# Shaping a minibinder against RsfS, side chain by side chain

The target is the ribosomal silencing factor RsfS from Bacteroidia: MKKTNTEFLLNQIVESIQDKKGKKVVVADLTSIEDTITNYFIICEGYSPNQVSSIANNVKEEVKENAGEAPLVVDGLRNAEWVAMDYADVIVHIFQPEARNFYNLETLWADAQLKSIPDID

The starting binder is a 65-residue helical minibinder: MTEPERLMKMVDEGFEEVMKLVKPSATKKQKLNKVYEYTKNTGSFFLFILLEARVFQRLHEEARQ

Structure prediction before any mutation:
Amino acid sequence: MKKTNTEFLLNQIVESIQDKKGKKVVVADLTSIEDTITNYFIICEGYSPNQVSSIANNVKEEVKENAGEAPLVVDGLRNAEWVAMDYADVIVHIFQPEARNFYNLETLWADAQLKSIPDID
Amino acid sequence: MTEPERLMKMVDEGFEEVMKLVKPSATKKQKLNKVYEYTKNTGSFFLFILLEARVFQRLHEEARQ
């Protein structure tokens, strides 16, 4: 089988992010790196705390509806500068732009393969 | 000090503590397990993510030599 549950999960998360106008979506593929905390990161941004929360809630709702998965951990919703959602094989990171630039998360794993997903309008 | 700056200071401190607690000969898995132990009692999911990345970066740099 070429398509996995993880690939379906990744696609559902990206769609859920873009449905709420999440921007600058990057998928970081960590599968070539041994002993990482997860297999993929999905990193994106919302322009305000409300949009970050809206994206996070939509991911949670749509992934549960369409993939039957609930996050193991959700952290950061209180101030919504950085929300992380742990789906085991995938960790979703939803940032406000300033926090994204500060942490620069996509560069922290040197051998990760990064794929930028075109924004929709 | 902003909250992101506070978190990164916690990462720097956690990294130093983890590296003091493992032997220089410790395996990657042993070092990463120490990160888990450190963050389980003292940190957030964000500290776990960032500290793991920091340890991994150190190990990756060492492996390239």

The site on RsfS combines a sheet surface (Val73, Asp75, Trp82, Ala84, Asp86, Ile91), a hydrophobic stretch (Phe102, Tyr103, Leu108, Trp109) with Asp111 nearby, and a loop running from Ile33 to Ile37. The binder's third helix reaches all these regions, while its first helix meets the target's Phe102 and Tyr103 and its second meets the target's Asp35.

All structures and binding effects described here are computed, not measured in a laboratory. Each design is compared with the current lead, initially the starting binder.

## 1. A53V

A53V is predicted to be damaging, so the starting binder remains the lead. The binder's Ala53, in the third helix, sits against the target's Leu108 and Trp109, and valine reaches the same partners. Its extra bulk may crowd a spot that a methyl group already fills, and its branched side chain is less suited to a helix.

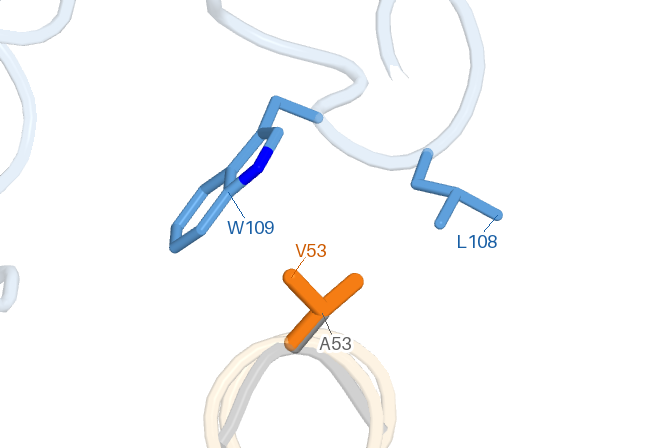
A53V beside the target's Leu108 and Trp109, with the old side chain in gray, the new one in orange and target residues in blue. Only one of the repeated predictions is pictured each time, with dashes for its possible hydrogen bonds; the discussion ignores those that don't recur across predictions.

## 2. Q57V

The prediction for Q57V is damaging, and the replacement is dropped. The binder's Gln57 rests on the target's Leu108 and hydrogen-bonds to its backbone, whereas valine only grazes that residue. The cost could come from the lost contacts or from putting a beta-branched side chain, one that forks right beside the backbone, into the third helix.

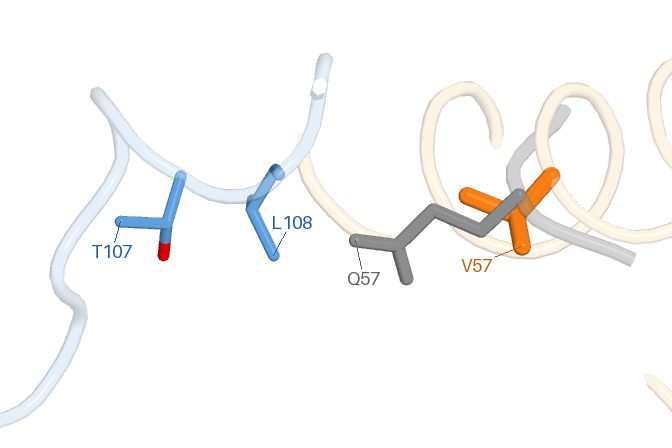
Q57V with the target's Thr107 and Leu108.

## 3. P4I+I49L

Together, P4I+I49L are predicted to be damaging, and neither is kept. In the binder's first helix, Ile4 meets the target's Phe102 and Tyr103 as proline did. In the third, Leu49 only brushes the target around Ile37, Ala84 and Trp109, much like isoleucine. The binder's Met8 loses contact with the target's Tyr103, suggesting a shift in the first helix, but either replacement could be responsible.

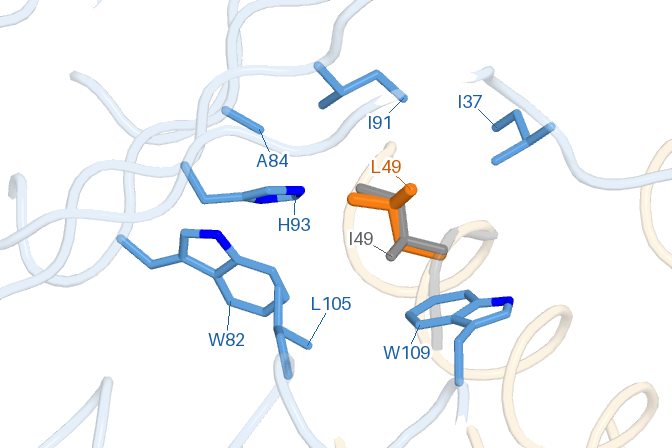
I49L among target residues including Ile37, Trp82, Ala84, His93 and Trp109.

## 4. F46Q

F46Q is predicted to be advantageous, and this design becomes the current lead. Near the start of the binder's third helix, Phe46 lay against the target's Asp75, Gly76, Trp82 and Ala84. Gln46 covers less of that surface, but hydrogen-bonds to the backbone of Trp82, while its own backbone bonds to Asp75.

The binder's Leu7 and Ile49 also settle onto the target's Trp82. A slimmer, polar side chain plausibly satisfies exposed backbone and lets its neighbors move closer.

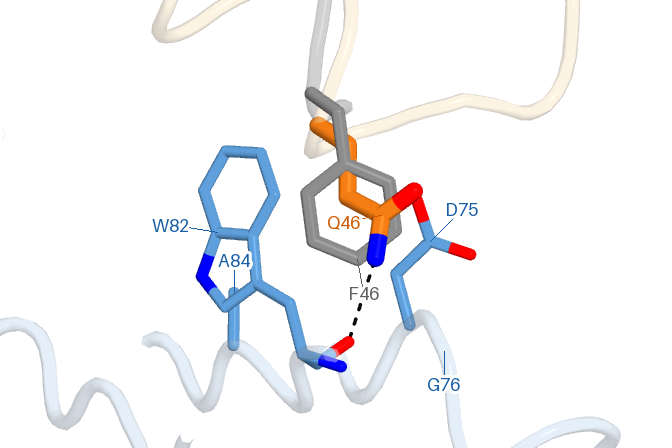
F46Q with the target's Asp75, Gly76, Trp82 and Ala84.

## 5. Q46K

Q46K is predicted to be tolerated, with no clear change, so the lead keeps glutamine. Lysine reproduces the packing and hydrogen bonds with the target's Asp75 and Trp82, although the binder's Ile49 slips off Trp82. No salt bridge to Asp75 appears. A flexible hydrogen-bond donor seems to matter more here than a positive charge.

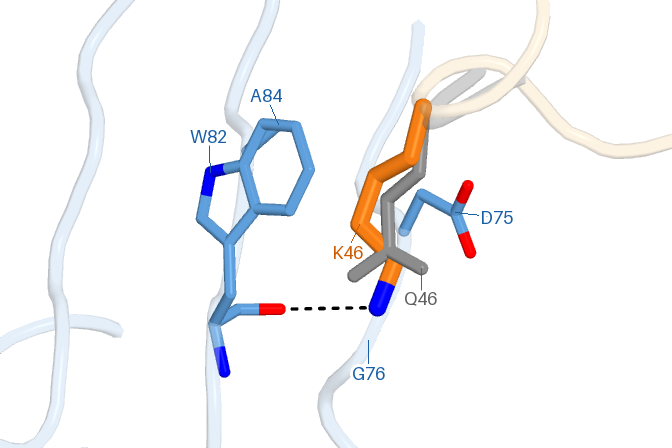
Q46K beside the target's Asp75, Gly76, Trp82 and Ala84.

## 6. F56H

The replacement F56H is predicted to be advantageous and is carried forward. Farther along the binder's third helix, Phe56 leaned on the target's Ile33 and Trp109. Histidine preserves those contacts and adds a hydrogen bond to the target's Asp111, which the binder's His60 now also touches. A ring with polar nitrogens probably suits this border between hydrophobic and acidic surface.

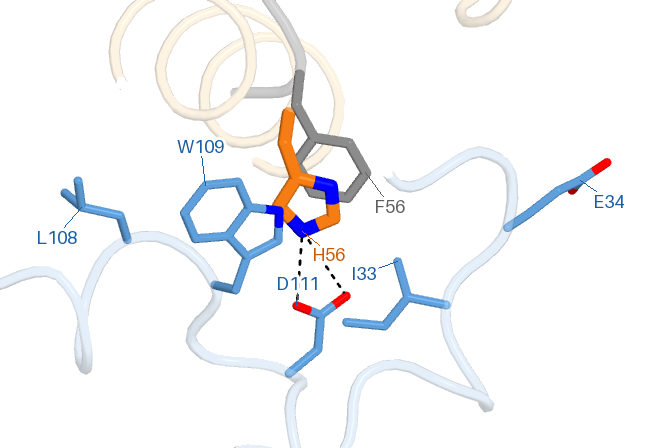
F56H with the target's Ile33, Glu34, Leu108, Trp109 and Asp111.

## 7. F45W

F45W is predicted to be damaging, leaving the lead unchanged. The binder's Phe45 spreads across the target's Val73, Asp75, Ala84, Asp86 and Ile91. Tryptophan keeps the backbone hydrogen bond to Asp75 but, despite its size, loses Ala84 and Ile91. The binder's Gln46 also parts from the target's Asp75, and its Leu7 from Trp82, as though the larger ring props the binder away from the sheet.

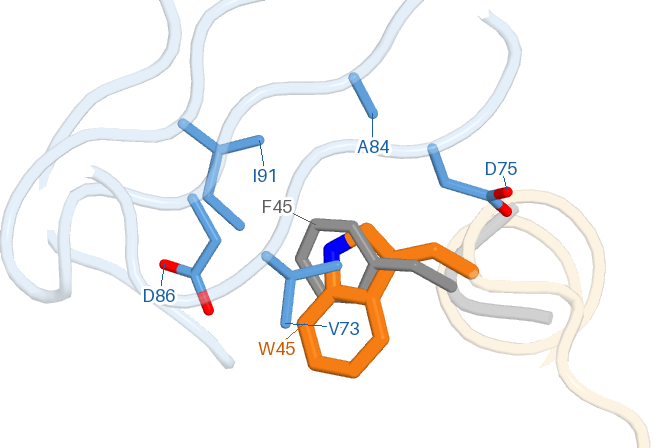
F45W over the target's Val73, Asp75, Ala84, Asp86 and Ile91.

## 8. L7I

With L7I, the predicted effect is damaging, and leucine stays. From the binder's first helix, Leu7 bridges the target's Trp82 and Tyr103, while isoleucine reaches only Tyr103. The side chains are equal in size and similarly hydrophobic, so the position of the branch likely decides whether both rings are within reach.

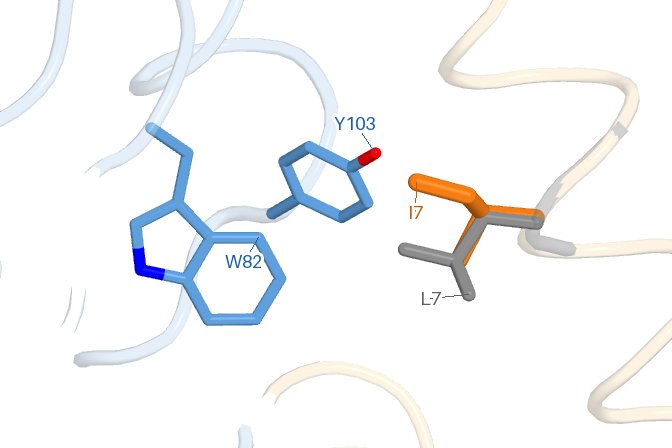
L7I with the target's Trp82 and Tyr103.

## 9. E52H+H60E

The pair E52H+H60E is predicted to be advantageous, and both third-helix replacements enter the current lead. The binder's Glu52 touched the target's Ile37, and His52 extends that contact to Thr36. The binder's His60 had packed against and hydrogen-bonded to the target's Asp111, whereas Glu60 has no lasting partner on the target.

Meanwhile, the binder's His56 gives up Asp111, bonds to the backbone of the target's Glu34 and touches Thr36. Closer engagement with this loop, and less negative charge beside it, may outweigh the losses, but the effects of the two replacements cannot be separated.

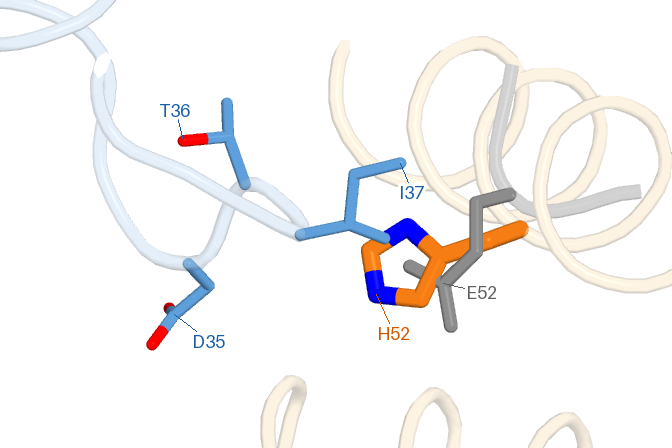
E52H beside the target's Asp35, Thr36 and Ile37.

## 10. F45L

F45L is predicted to be tolerated but brings no gain, so the lead retains Phe45. Leucine still covers the target's Val73, Asp75 and Ala84 and keeps the backbone hydrogen bond, though it falls short of Asp86 and Ile91. The binder's Lys28 and Ile49 also lose their respective links to the target's Glu34 and Trp82. Covering the core of this patch appears to be enough.

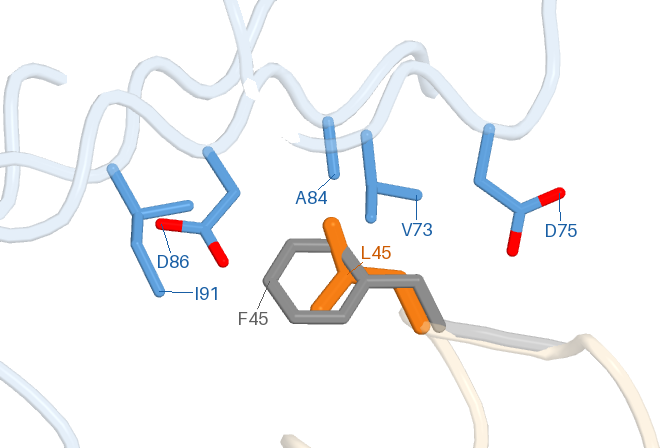
F45L over the target's Val73, Asp75, Ala84, Asp86 and Ile91.

## 11. L32N+L50D

L32N+L50D is predicted to be severely damaging and is discarded. In the lead, second-helix Leu32 rests on the target's Asp35, and third-helix Leu50 on the target's Trp82 and Tyr103. The new design cannot be placed reliably on RsfS, so its contacts are unknown. Burying a charged aspartate against aromatic rings is a plausible cause, though the asparagine may contribute.

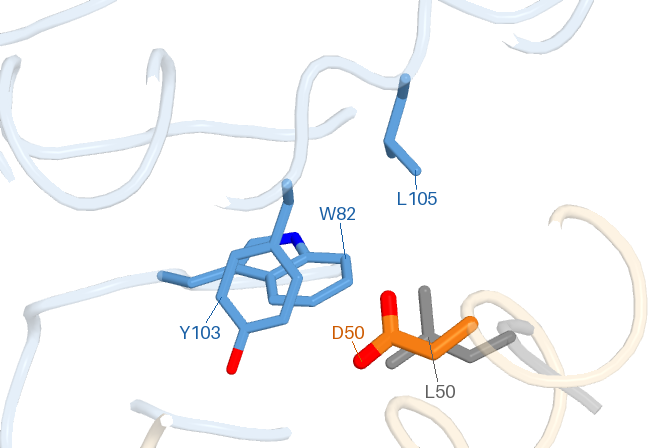
L50D with the target's Trp82, Tyr103 and Leu105.

## 12. L50I

The prediction for L50I is neutral: it is tolerated, and the lead stays as it is. Isoleucine meets the target's Trp82 and Tyr103 just as leucine does, although the binder's Lys28 loses its hydrogen bond to the backbone of the target's Glu34. Unlike binder position 7, this position seems to reach both rings with either branching pattern.

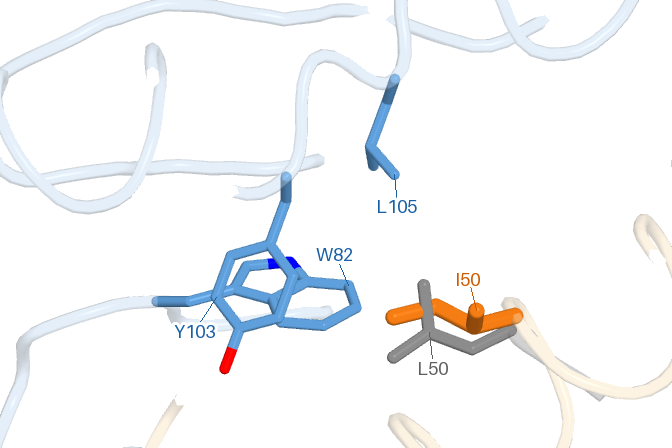
L50I beside the target's Trp82, Tyr103 and Leu105.

## 13. K29R+L50Y

Combined, K29R+L50Y are predicted to be strongly damaging, and neither is adopted. In the binder's second helix, Arg29 turns lysine's simple contact with the target's Asp35 into a salt bridge, while neighboring Lys28 loses Asp35. The binder's Tyr50 keeps the target's Trp82 and Tyr103, adds Leu105 and Leu108, and hydrogen-bonds to the Tyr103 backbone.

These richer contacts do not explain the outcome. Tyrosine may be too large for the space, but neither replacement is tested alone.

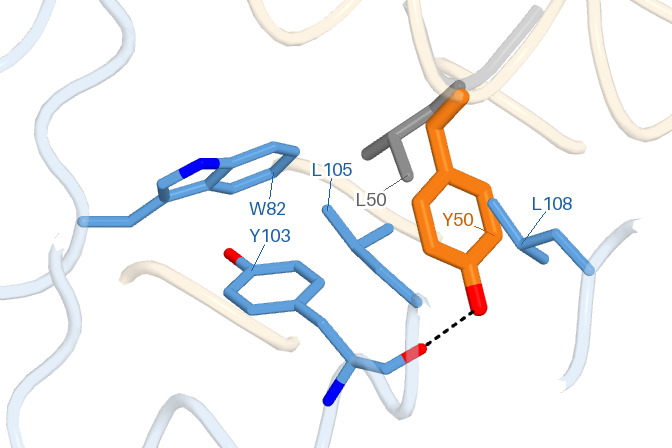
L50Y among the target's Trp82, Tyr103, Leu105 and Leu108.

## 14. F45P

F45P is predicted to be severely damaging, so phenylalanine remains. Proline touches only the target's Val73 and Asp75 and, lacking an amide hydrogen, cannot donate the backbone hydrogen bond to Asp75. The matching bond from the binder's Gln46 disappears too, as do links from its Lys28 and Lys29 to the target's Glu34 and Asp35. Losing packing and backbone bonding together probably unseats this end of the third helix.

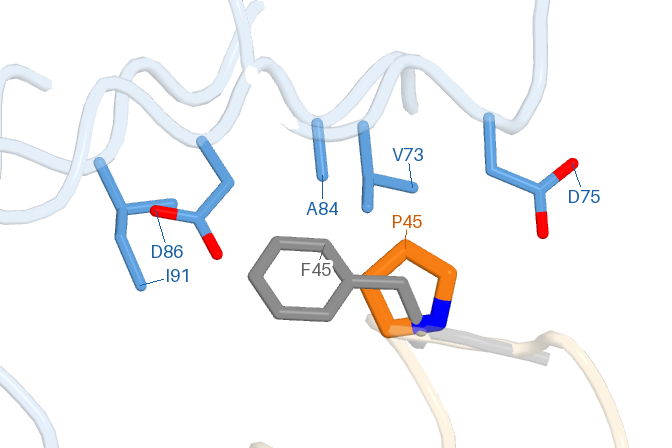
F45P with the target's Val73, Asp75, Ala84, Asp86 and Ile91.

## 15. L32K

For L32K the predicted effect is damaging, and the lead is unchanged. Lysine keeps leucine's contact with the target's Asp35 and hydrogen-bonds to the Glu34 backbone. However, the binder's Lys28 and His56 lose their own bonds to that backbone, and Lys28 leaves Asp35. The binder's Glu60 also ends up near the target's like-charged Asp111. The new bond seems to come at the expense of the surrounding network.

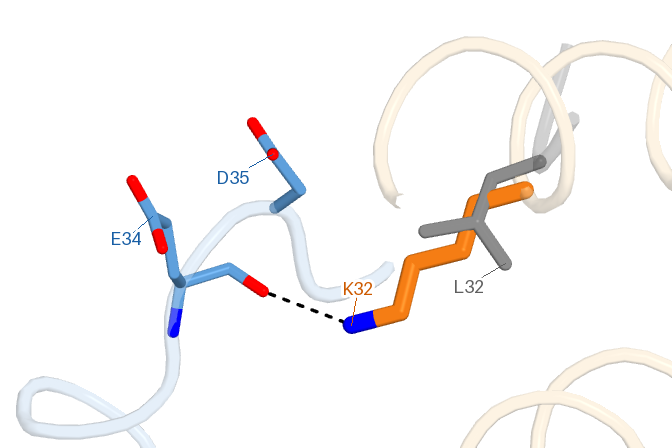
L32K beside the target's Glu34 and Asp35.

## 16. A26M

A26M is predicted to be advantageous and joins the current lead. Position 26 lies in the binder loop before the second helix, where neither alanine nor methionine makes sustained contact with RsfS. The contacts therefore offer no explanation, though an effect on the binder's own fold is possible.

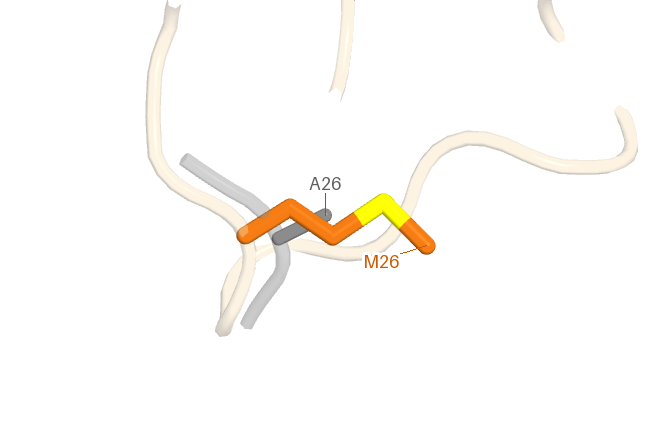
A26M, with no target residue close enough to be drawn.

## 17. S44K+Q46Y

S44K+Q46Y is predicted to be damaging and is set aside. Binder position 44, in a loop, only skims the target's Asp75 as either serine or lysine. The binder's Tyr46 covers more surface than glutamine and hydrogen-bonds to the backbone of the target's Asp75, Gly76 and Trp82.

Yet the binder's Leu7 and Ile49 lose the Trp82 contacts they gained with F46Q. This fits the idea that a ring at position 46 holds its neighbors away, although S44K may share the blame.

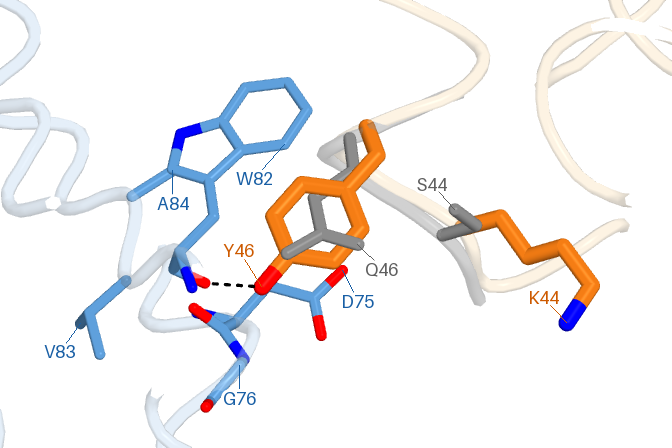
S44K+Q46Y with the target's Asp75, Gly76, Trp82, Val83 and Ala84.

## 18. L32Q

The replacement L32Q is predicted to be damaging and is not kept. Glutamine hardly reaches the target's Asp35, where leucine rested. The binder's Lys28 gains a salt bridge to the target's Glu34, but both it and the binder's His56 lose their bonds to the Glu34 backbone, and the binder's Lys29 leaves Asp35. As with L32K, the pattern suggests that leucine helps position its neighbors along this loop.

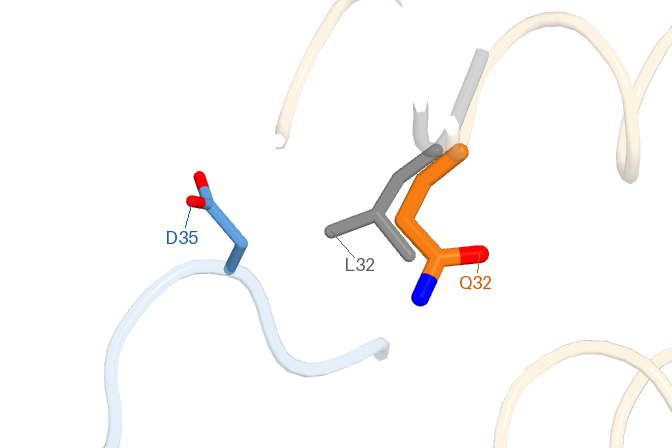
L32Q beside the target's Asp35.

## 19. Q57S

Q57S is predicted to be tolerated, with little net effect, so the lead keeps Gln57. Serine loses the hydrogen bond to the backbone of the target's Leu108 and finds no stable substitute, while the binder's His56 gains contact with the target's Asp35. That bond thus appears dispensable in this lead, which suggests that valine's shape was the larger problem in Q57V.

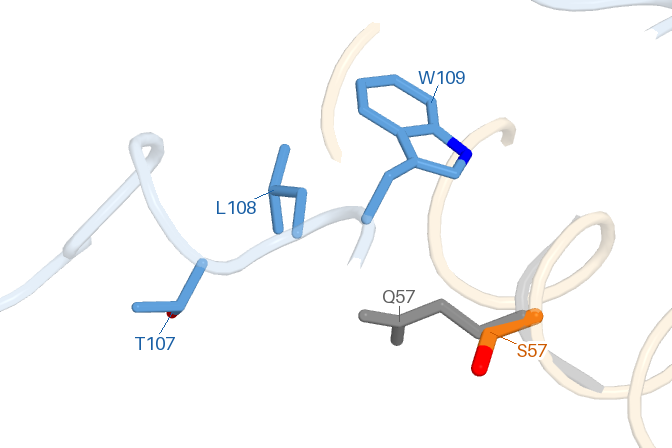
Q57S with the target's Thr107, Leu108 and Trp109.

## What the predictions favor for RsfS

The best overall is design 16, which carries A26M+F46Q+E52H+F56H+H60E and is predicted to be far better than the starting binder, with a confidently modelled interface.

Its sequence is: MTEPERLMKMVDEGFEEVMKLVKPSMTKKQKLNKVYEYTKNTGSFQLFILLHARVHQRLEEEARQ

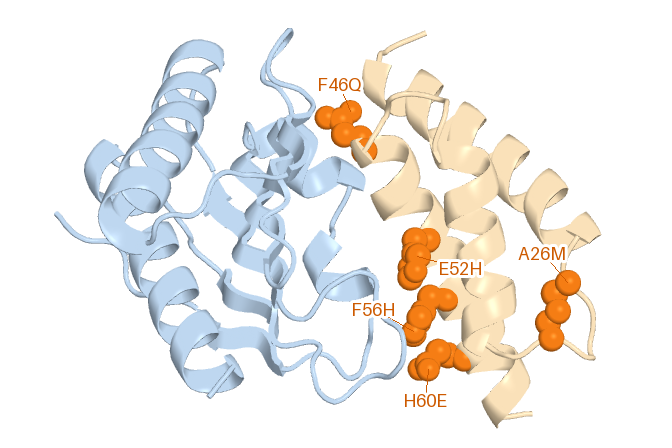
The whole final complex, with RsfS in pale blue, the binder in pale orange and side chains that differ from the start as orange spheres.

At the target's sheet, the predictions favor phenylalanine or leucine at binder position 45 and a flexible hydrogen-bond donor, glutamine or lysine, at 46, with both backbones free to bond to the target's Asp75. The target's Trp82 and Tyr103 are best met by medium-sized aliphatic side chains: leucine at binder position 7, and leucine or isoleucine at 50. Small alanine suits position 53, facing the target's Leu108 and Trp109.

Along the target's Ile33 to Ile37 loop, they favor leucine at binder position 32 and a polar ring, histidine, at 56. The binder's His52 and Glu60 are supported as a pair, and its Met26 helps without steady target contact. Position 57 accepts glutamine or serine.

The predictions argue against proline or tryptophan at binder position 45, lysine or glutamine at 32, and beta-branched residues at 7, 53 and 57. Aromatic rings at 46 also look unfavorable, as do charge or extra bulk at 50, though the evidence at 50 comes only from paired replacements. Above all, they favor side chains that fit without displacing their neighbors, since added contacts alone do not ensure better predicted binding.